Varying a minibinder against signal peptidase II

The target was signal peptidase II from Clostridia: MLSLSIAGGIFLLDHKIKEHVDSTRLQGSREEVLGGRVILRNCHNKNMVFGKIKLDEESCRELSLAGLGCVLGEYWHELIHGRRLGRMGLAMVLGGGMSNYMDRRNKGYVTDYISFNVKNKDMRRMVFNLSDFCIAAGTVLWAVSSLLPDKKRKRENI

The starting design was an 86-residue minibinder: NTILDDDDEDDEEGVQKMKQMMFEFFNELIQLAEQAKKQVEQQAEEELKGASPKERKQIKAELKKKERQFNFMMVLLIYLMIDLGL

In silico complex, binder last:
Amino acid sequence: MLSLSIAGGIFLLDHKIKEHVDSTRLQGSREEVLGGRVILRNCHNKNMVFGKIKLDEESCRELSLAGLGCVLGEYWHELIHGRRLGRMGLAMVLGGGMSNYMDRRNKGYVTDYISFNVKNKDMRRMVFNLSDFCIAAGTVLWAVSSLLPDKKRKRENI
Amino acid sequence: NTILDDDDEDDEEGVQKMKQMMFEFFNELIQLAEQAKKQVEQQAEEELKGASPKERKQIKAELKKKERQFNFMMVLLIYLMIDLGL
Repeated sequence: MLSLSIAGGIFLLDHKIKEHVDSTRLQGSREEVLGGRVILRNCHNKNMVFGKIKLDEESCRELSLAGLGCVLGEYWHELIHGRRLGRMGLAMVLGGGMSNYMDRRNKGYVTDYISFNVKNKDMRRMVFNLSDFCIAAGTVLWAVSSLLPDKKRKRENI
Repeated sequence: NTILDDDDEDDEEGVQKMKQMMFEFFNELIQLAEQAKKQVEQQAEEELKGASPKERKQIKAELKKKERQFNFMMVLLIYLMIDLGL
């Protein structure tokens, strides 16, 4: 019932962060925060690689929209048949997914602004945004909800 | 999400190696979901043996629900791979 407020809140928060980052940070800049554990950046992600396939801007946008459609359909199903936990998870995916989609639609790229200052140099160079974390966390929440949908196991005869 | 690319190319091989490892990890998760779906299908097939008409209807309904959940899990994993640029 209020799970769409979660989606809206995530979308607006990430949108504001991206707008702030794009207006105040030079692309490629870095600033360490939280005692050097997190690095704030401004990176513009224009391309998507899926395995060995490089996707252009239009394909990235279309796939993002298709993914959002699938998640919205499942949200509808969870609204009718599912648990609140699953709806909350899908709302997080919708909010984050919409934020990234609107970036691709409006700017042609997605703004990323968080990396982790870990010892692995390759991992340290990966940059994320709030929407990426919300999509991942929302996926986990939905999966947990689906694994425990009933207090009785599915194989029990009622 | 993004990887710092063209401006920091001196370690591009390492970044691509990391992305390939993550891609393989997500593919393993998708394969596990497919295997779990098949196990559930096999279990339902065994339960249908000797089931009454009412029990068959219930077993088939639960199977369809589980299959839909496994299919959507795989869709979400693919979507997440696309979102992360893997």

The site was a largely hydrophobic surface that included the target's Val71, Leu90, Val93, Ile135 and Trp142, with Asn100 and Asp132 forming a polar patch. The binder laid its second helix along this surface, while its first helix and the preceding loop reached the target's Phe50 and the stretch from Lys121 to Met126. All structures and binding effects here are model predictions, and experiments might show something different. Each mutant was compared with the baseline, the best design up to that point.

The first mutant carried N1M, at the tip of the binder's N-terminal loop, where Asn1 had no lasting contact with the target. The substitution was predicted to boost binding and became part of the baseline. Met1 rested against the target's Phe128, and its backbone hydrogen-bonded to Asn45, Asp112 and Asp132. The binder's Thr2 also gained a hydrogen bond to the target's Asp112. A hydrophobic side chain probably helped anchor the loose end where its polar groups could find partners.

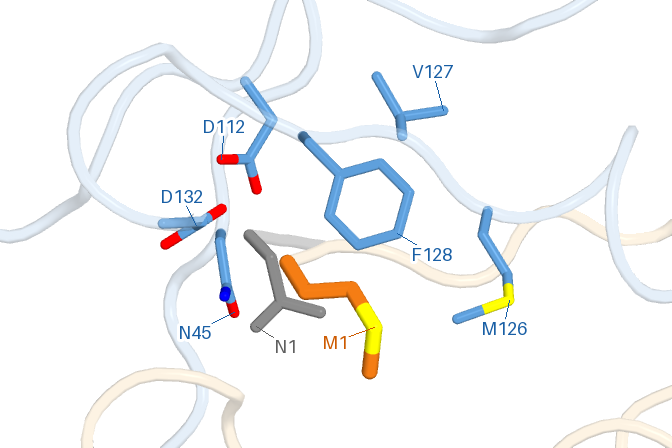
N1M, with the old side chain in gray, the new one in orange, and target residues including Asn45, Asp112, Phe128 and Asp132 in blue. The close-ups each come from a single predicted structure, whose polar contacts are dashed; the description keeps to bonds found in a majority of the models.

Y79F and D83N came together in the second helix. Tyr79 lay against the target's Ser64, Gly67, Leu68 and Val93, while Asp83 hydrogen-bonded to the target's Asn100, touched Ile135 and sat close to Asp132. A boost in binding was predicted, and both were carried forward. Phe79 kept the tyrosine's partners and added the target's Val71 and Gly97. Asn83 preserved the hydrogen bond and packing without placing one negative charge beside another. Relief of that repulsion could explain the gain, as could a less polar ring in a greasy spot, but neither substitution was tried alone.

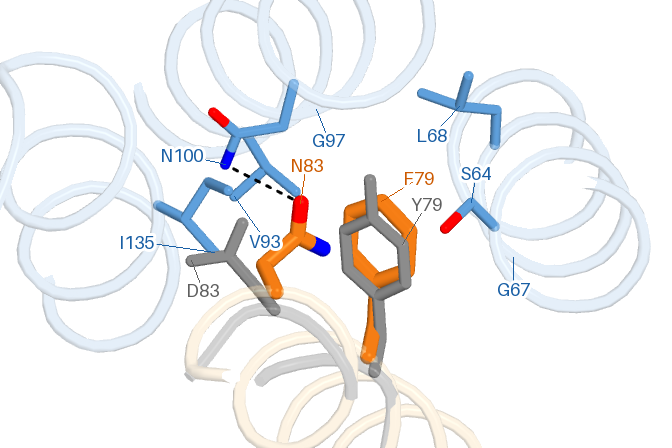
Y79F and D83N with the target's Ser64, Gly67, Leu68, Val93, Gly97, Asn100 and Ile135.

F23V shrank a first-helix residue whose ring lay on the target's Phe50 and Gly51. Predicted binding was about the same, and the baseline stayed. Val23 made no persistent contact with the target, suggesting that the ring had contributed little.

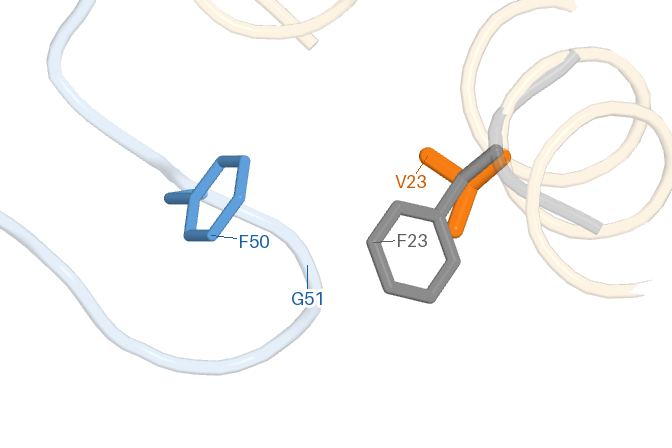
F23V beside the target's Phe50 and Gly51.

The next mutant combined D6E in the loop with Q69E in the second helix. Asp6 only grazed the target's Lys121 and Arg125, as Gln69 did the target's Trp142 and Ser146. The pair left predicted binding essentially unchanged and was not kept. Glu6 formed a salt bridge with the target's Arg41, and Glu69 settled against Trp142. Salt bridges from flexible loops often earn little because water competes for both charges, which may have applied here.

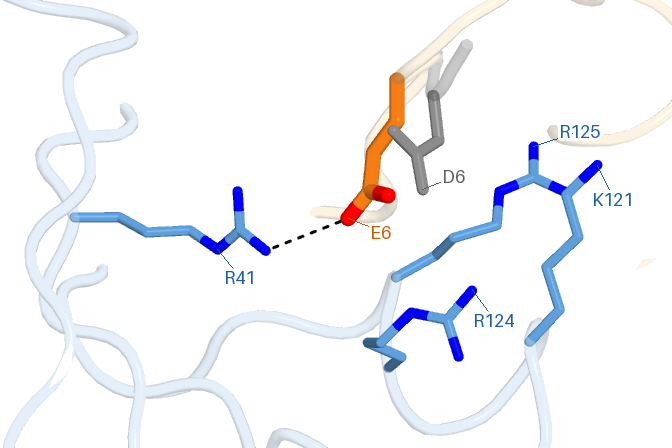
D6E with the target's Arg41, Lys121, Arg124 and Arg125.

L84I moved the branch point of a side chain near the end of the second helix, where Leu84 touched the target's Phe128 and Asp132. No real change in binding was predicted, so leucine remained. Ile84 retained only the contact with Asp132, and the position apparently tolerated a different shape of the same size.

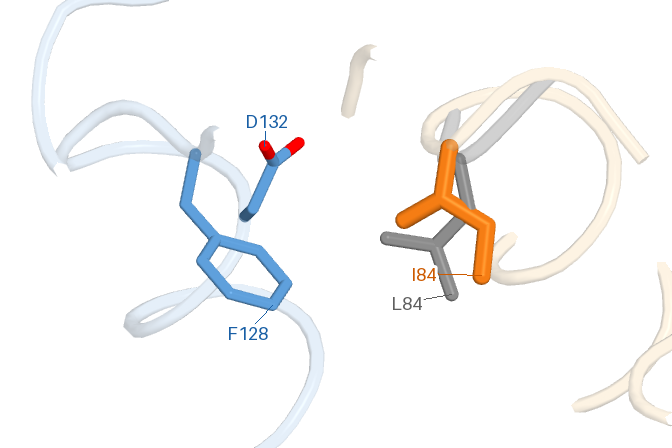
L84I next to the target's Phe128 and Asp132.

G14P and L84G altered both helices at once. Gly14, in the first, brushed the target's Arg125, and Leu84 still met the target's Phe128 and Asp132. This mutant was predicted to diminish binding greatly and was dropped. Pro14 made the same faint contact as before, whereas Gly84 lost hold of the target. The missing packing may have mattered, but proline lacks a backbone hydrogen-bond donor and glycine is very flexible, so either could also have unsettled its helix. Their effects could not be separated.

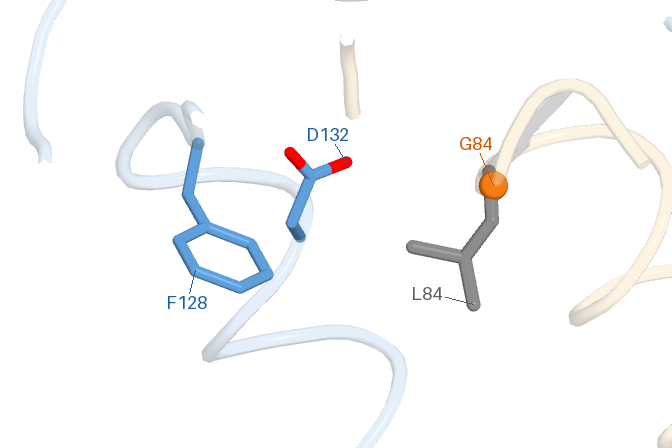
L84G next to the target's Phe128 and Asp132.

L4F was paired with F79Y, which restored the original tyrosine. In the loop, Leu4 touched the target's Arg41, Arg125 and Val127, with backbone hydrogen bonds to Arg125, while Phe79 sat among the target's helices. Binding was predicted to hold level, and the baseline stood. Phe4 shifted to the target's Gly28, Arg41 and Cys43 but kept the backbone bonds, and Tyr79 lost the target's Ser64 and Leu68. This hinted that D83N had mattered more than Y79F earlier, although Phe4 could have masked a cost of the tyrosine.

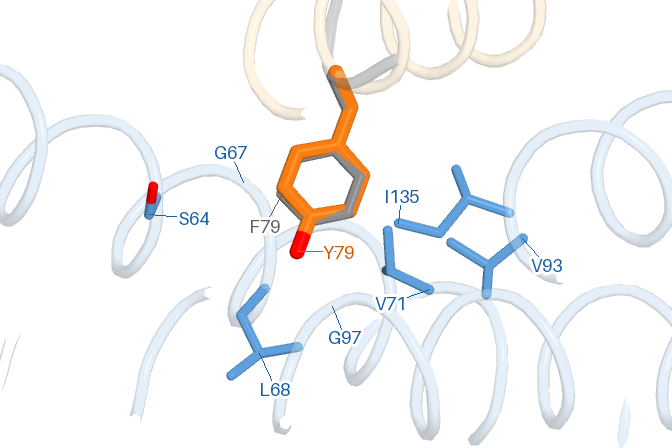
F79Y among target residues including Ser64, Gly67, Leu68, Val71, Val93 and Gly97.

L4S put a small polar residue at the same loop position, alongside I78V in the second helix, where Ile78 just reached the target's Phe50. The predicted effect on binding was negligible, and neither was adopted. Ser4 hydrogen-bonded to the target's Arg41, and Val78 stayed at the fringe of Phe50. Leucine, phenylalanine and serine at position 4 all kept the backbone bonds to the target's Arg125, so the main chain probably counted for more than the side chain.

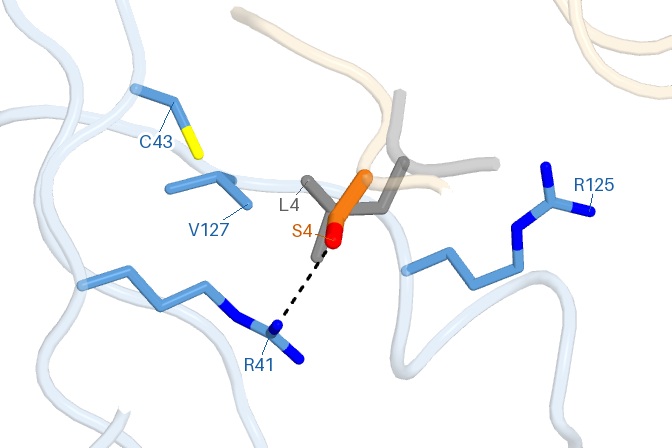
L4S with the target's Arg41, Cys43, Arg125 and Val127.

D6E then appeared with F23Y, replacing the aspartate near the target's Lys121 and Arg125 and the ring on its Phe50 and Gly51. Together they were predicted neither to boost nor to diminish binding, and they were set aside. Glu6 again formed a salt bridge with the target's Arg41. Tyr23 kept the phenylalanine's contacts, its hydroxyl seemingly adding nothing useful.

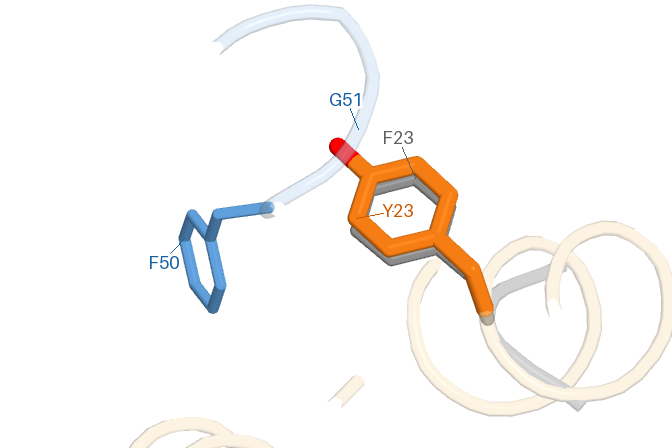
F23Y beside the target's Phe50 and Gly51.

D6E was also tried alone, lengthening the side chain that skimmed the target's Lys121 and Arg125. Predicted binding scarcely moved, and Asp6 stayed. This time Glu6 made only those same light contacts, suggesting that its bridge to the target's Arg41 in other mutants was easily broken.

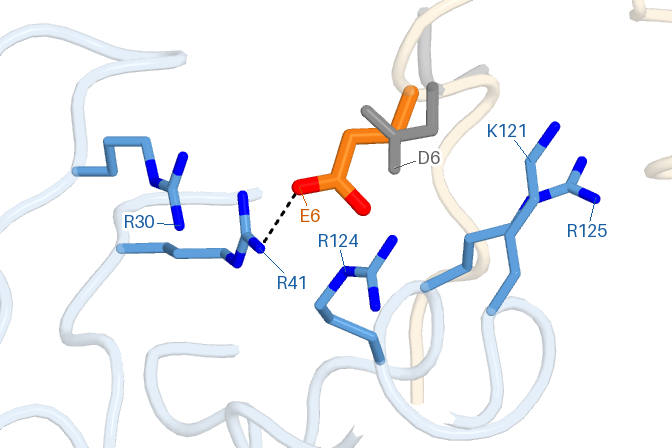
D6E with the target's Arg30, Arg41, Lys121, Arg124 and Arg125.

K65Y removed a positive charge in the second helix that lay near the target's Lys151. The prediction showed no appreciable shift in binding, and the baseline was retained. Tyr65 leaned against the target's Arg153, and the binder's Gln69 gained a hydrogen bond to the target's Ser146. Two flexible lysines can often avoid each other, so there may have been little repulsion to relieve.

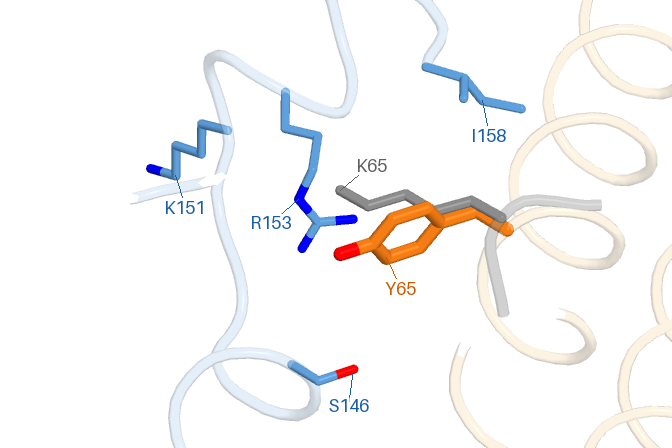
K65Y with the target's Ser146, Lys151, Arg153 and Ile158.

One helical turn along, Q69L replaced the glutamine that lightly touched the target's Trp142 and Ser146. It was predicted to bind about as well as the baseline and was not carried forward. Leu69 contacted Ser146, but the binder's Met73 lost contact with the target's Ala143. Extra hydrophobicity here seemed only to trade one contact for another.

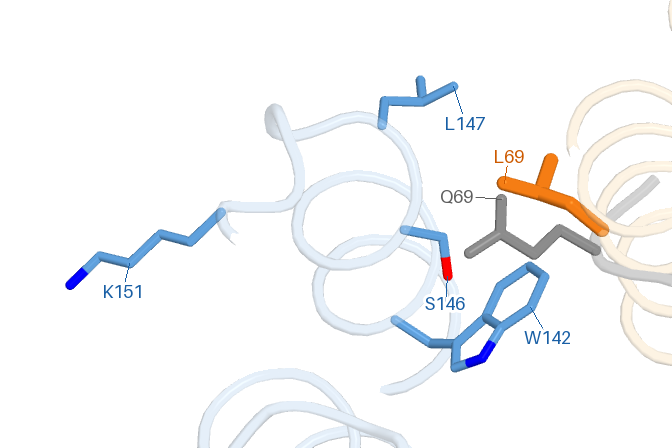
Q69L near the target's Trp142, Ser146, Leu147 and Lys151.

M18H and F72G followed. Met18, in the first helix, touched the target's Asp122 and Met126, and Phe72, in the second, lay against the target's Val71, Glu74, Leu90 and Trp142. Predicted binding remained comparable, and the baseline kept both original residues. His18 held the methionine's contacts, while Gly72 hardly reached the target. The binder's Leu76 picked up the target's Val71, and Phe79 its Ile135, which may have compensated in part. Still, the contacts did not fully explain why losing so large a ring was tolerated.

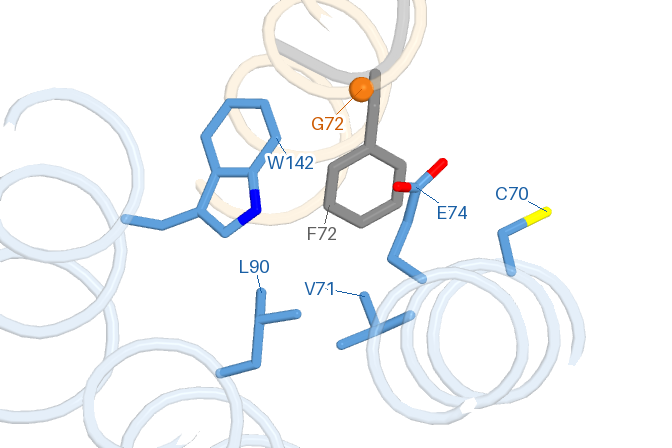
F72G with the target's Cys70, Val71, Glu74, Leu90 and Trp142.

L76Y enlarged a second-helix residue nestled among the target's Leu90, Val93, Thr139 and Trp142. The substitution was predicted to diminish binding sharply, and leucine was kept. Tyr76 hydrogen-bonded to Thr139 and reached the target's Val71, but lost Leu90 and Trp142. The binder's Met22, Met73 and Phe79 also gave up contacts. The longer, polar-tipped ring probably fitted this hydrophobic pocket poorly and disturbed the wider interface, at a cost the new hydrogen bond could not repay.

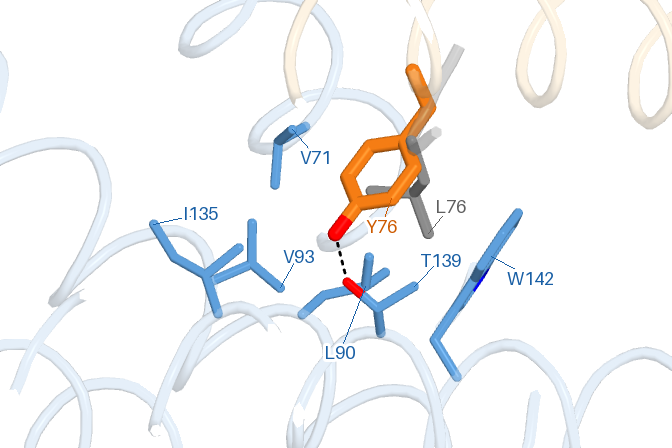
L76Y among the target's Val71, Leu90, Val93, Ile135, Thr139 and Trp142.

I3K introduced a positive charge into the loop, where Ile3 had glancing contact with the target's Arg125 and Met126. Binding was predicted to stay much as it was, and the substitution was not taken up. Lys3 found no stable partner, and the binder's Met1 lost its links to the target's Asn45, Asp112 and Phe128. New packing of the binder's Asp11 and Val15 against the target's Arg125, and of Met18 against its Met123, may have offset that loss.

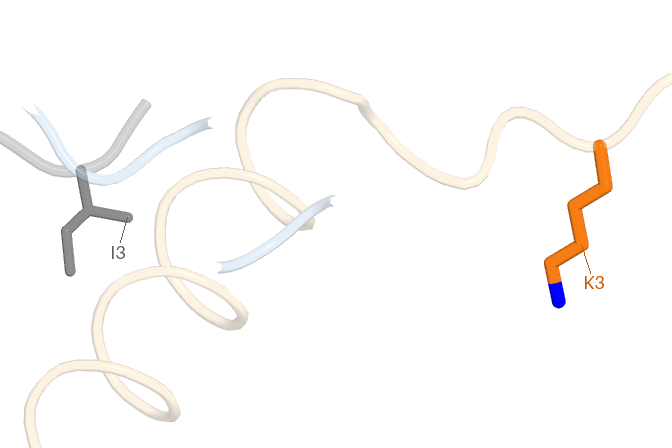
I3K, with the old binder laid onto the new pose and no target residue close enough to be drawn.

The best design overall carried N1M, Y79F and D83N, which together were predicted to boost binding greatly over the start, with a confidently modelled interface. Its sequence was: MTILDDDDEDDEEGVQKMKQMMFEFFNELIQLAEQAKKQVEQQAEEELKGASPKERKQIKAELKKKERQFNFMMVLLIFLMINLGL

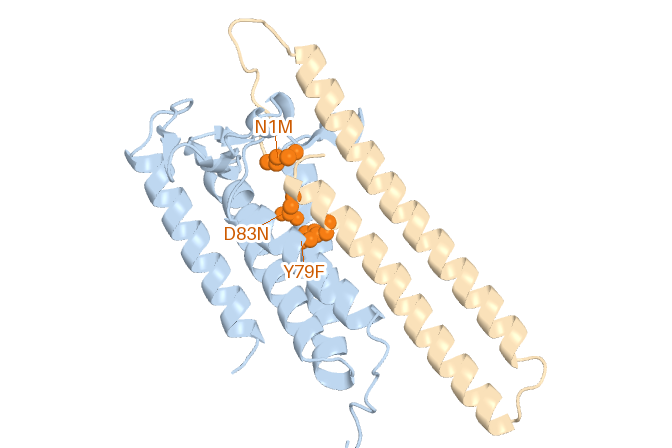
The whole final complex, with the target in pale blue, the binder in pale orange and the side chains that differ from the start as orange spheres.

Against this target, the predictions favored a helix with a hydrophobic face, built from the binder's Met73, Leu76, Phe79, Leu80, Ile82 and Leu84. Position 76 gave the clearest preference, for leucine over a bulky tyrosine, while position 84 accepted leucine or isoleucine. Phenylalanine at 79 and asparagine at 83 were favored as a pair, the neutral amide bonding to the target's Asn100 without repelling Asp132. At the N-terminus, the predictions favored methionine against the target's Phe128, in a loop held largely through its backbone.

Binder positions 4, 6, 23, 65 and 69 tolerated the alternatives tried without gaining from them, and even Phe72 appeared dispensable in the company of M18H. The changes to avoid, by these predictions, were tyrosine at 76 and the combination of proline at 14 with glycine at 84.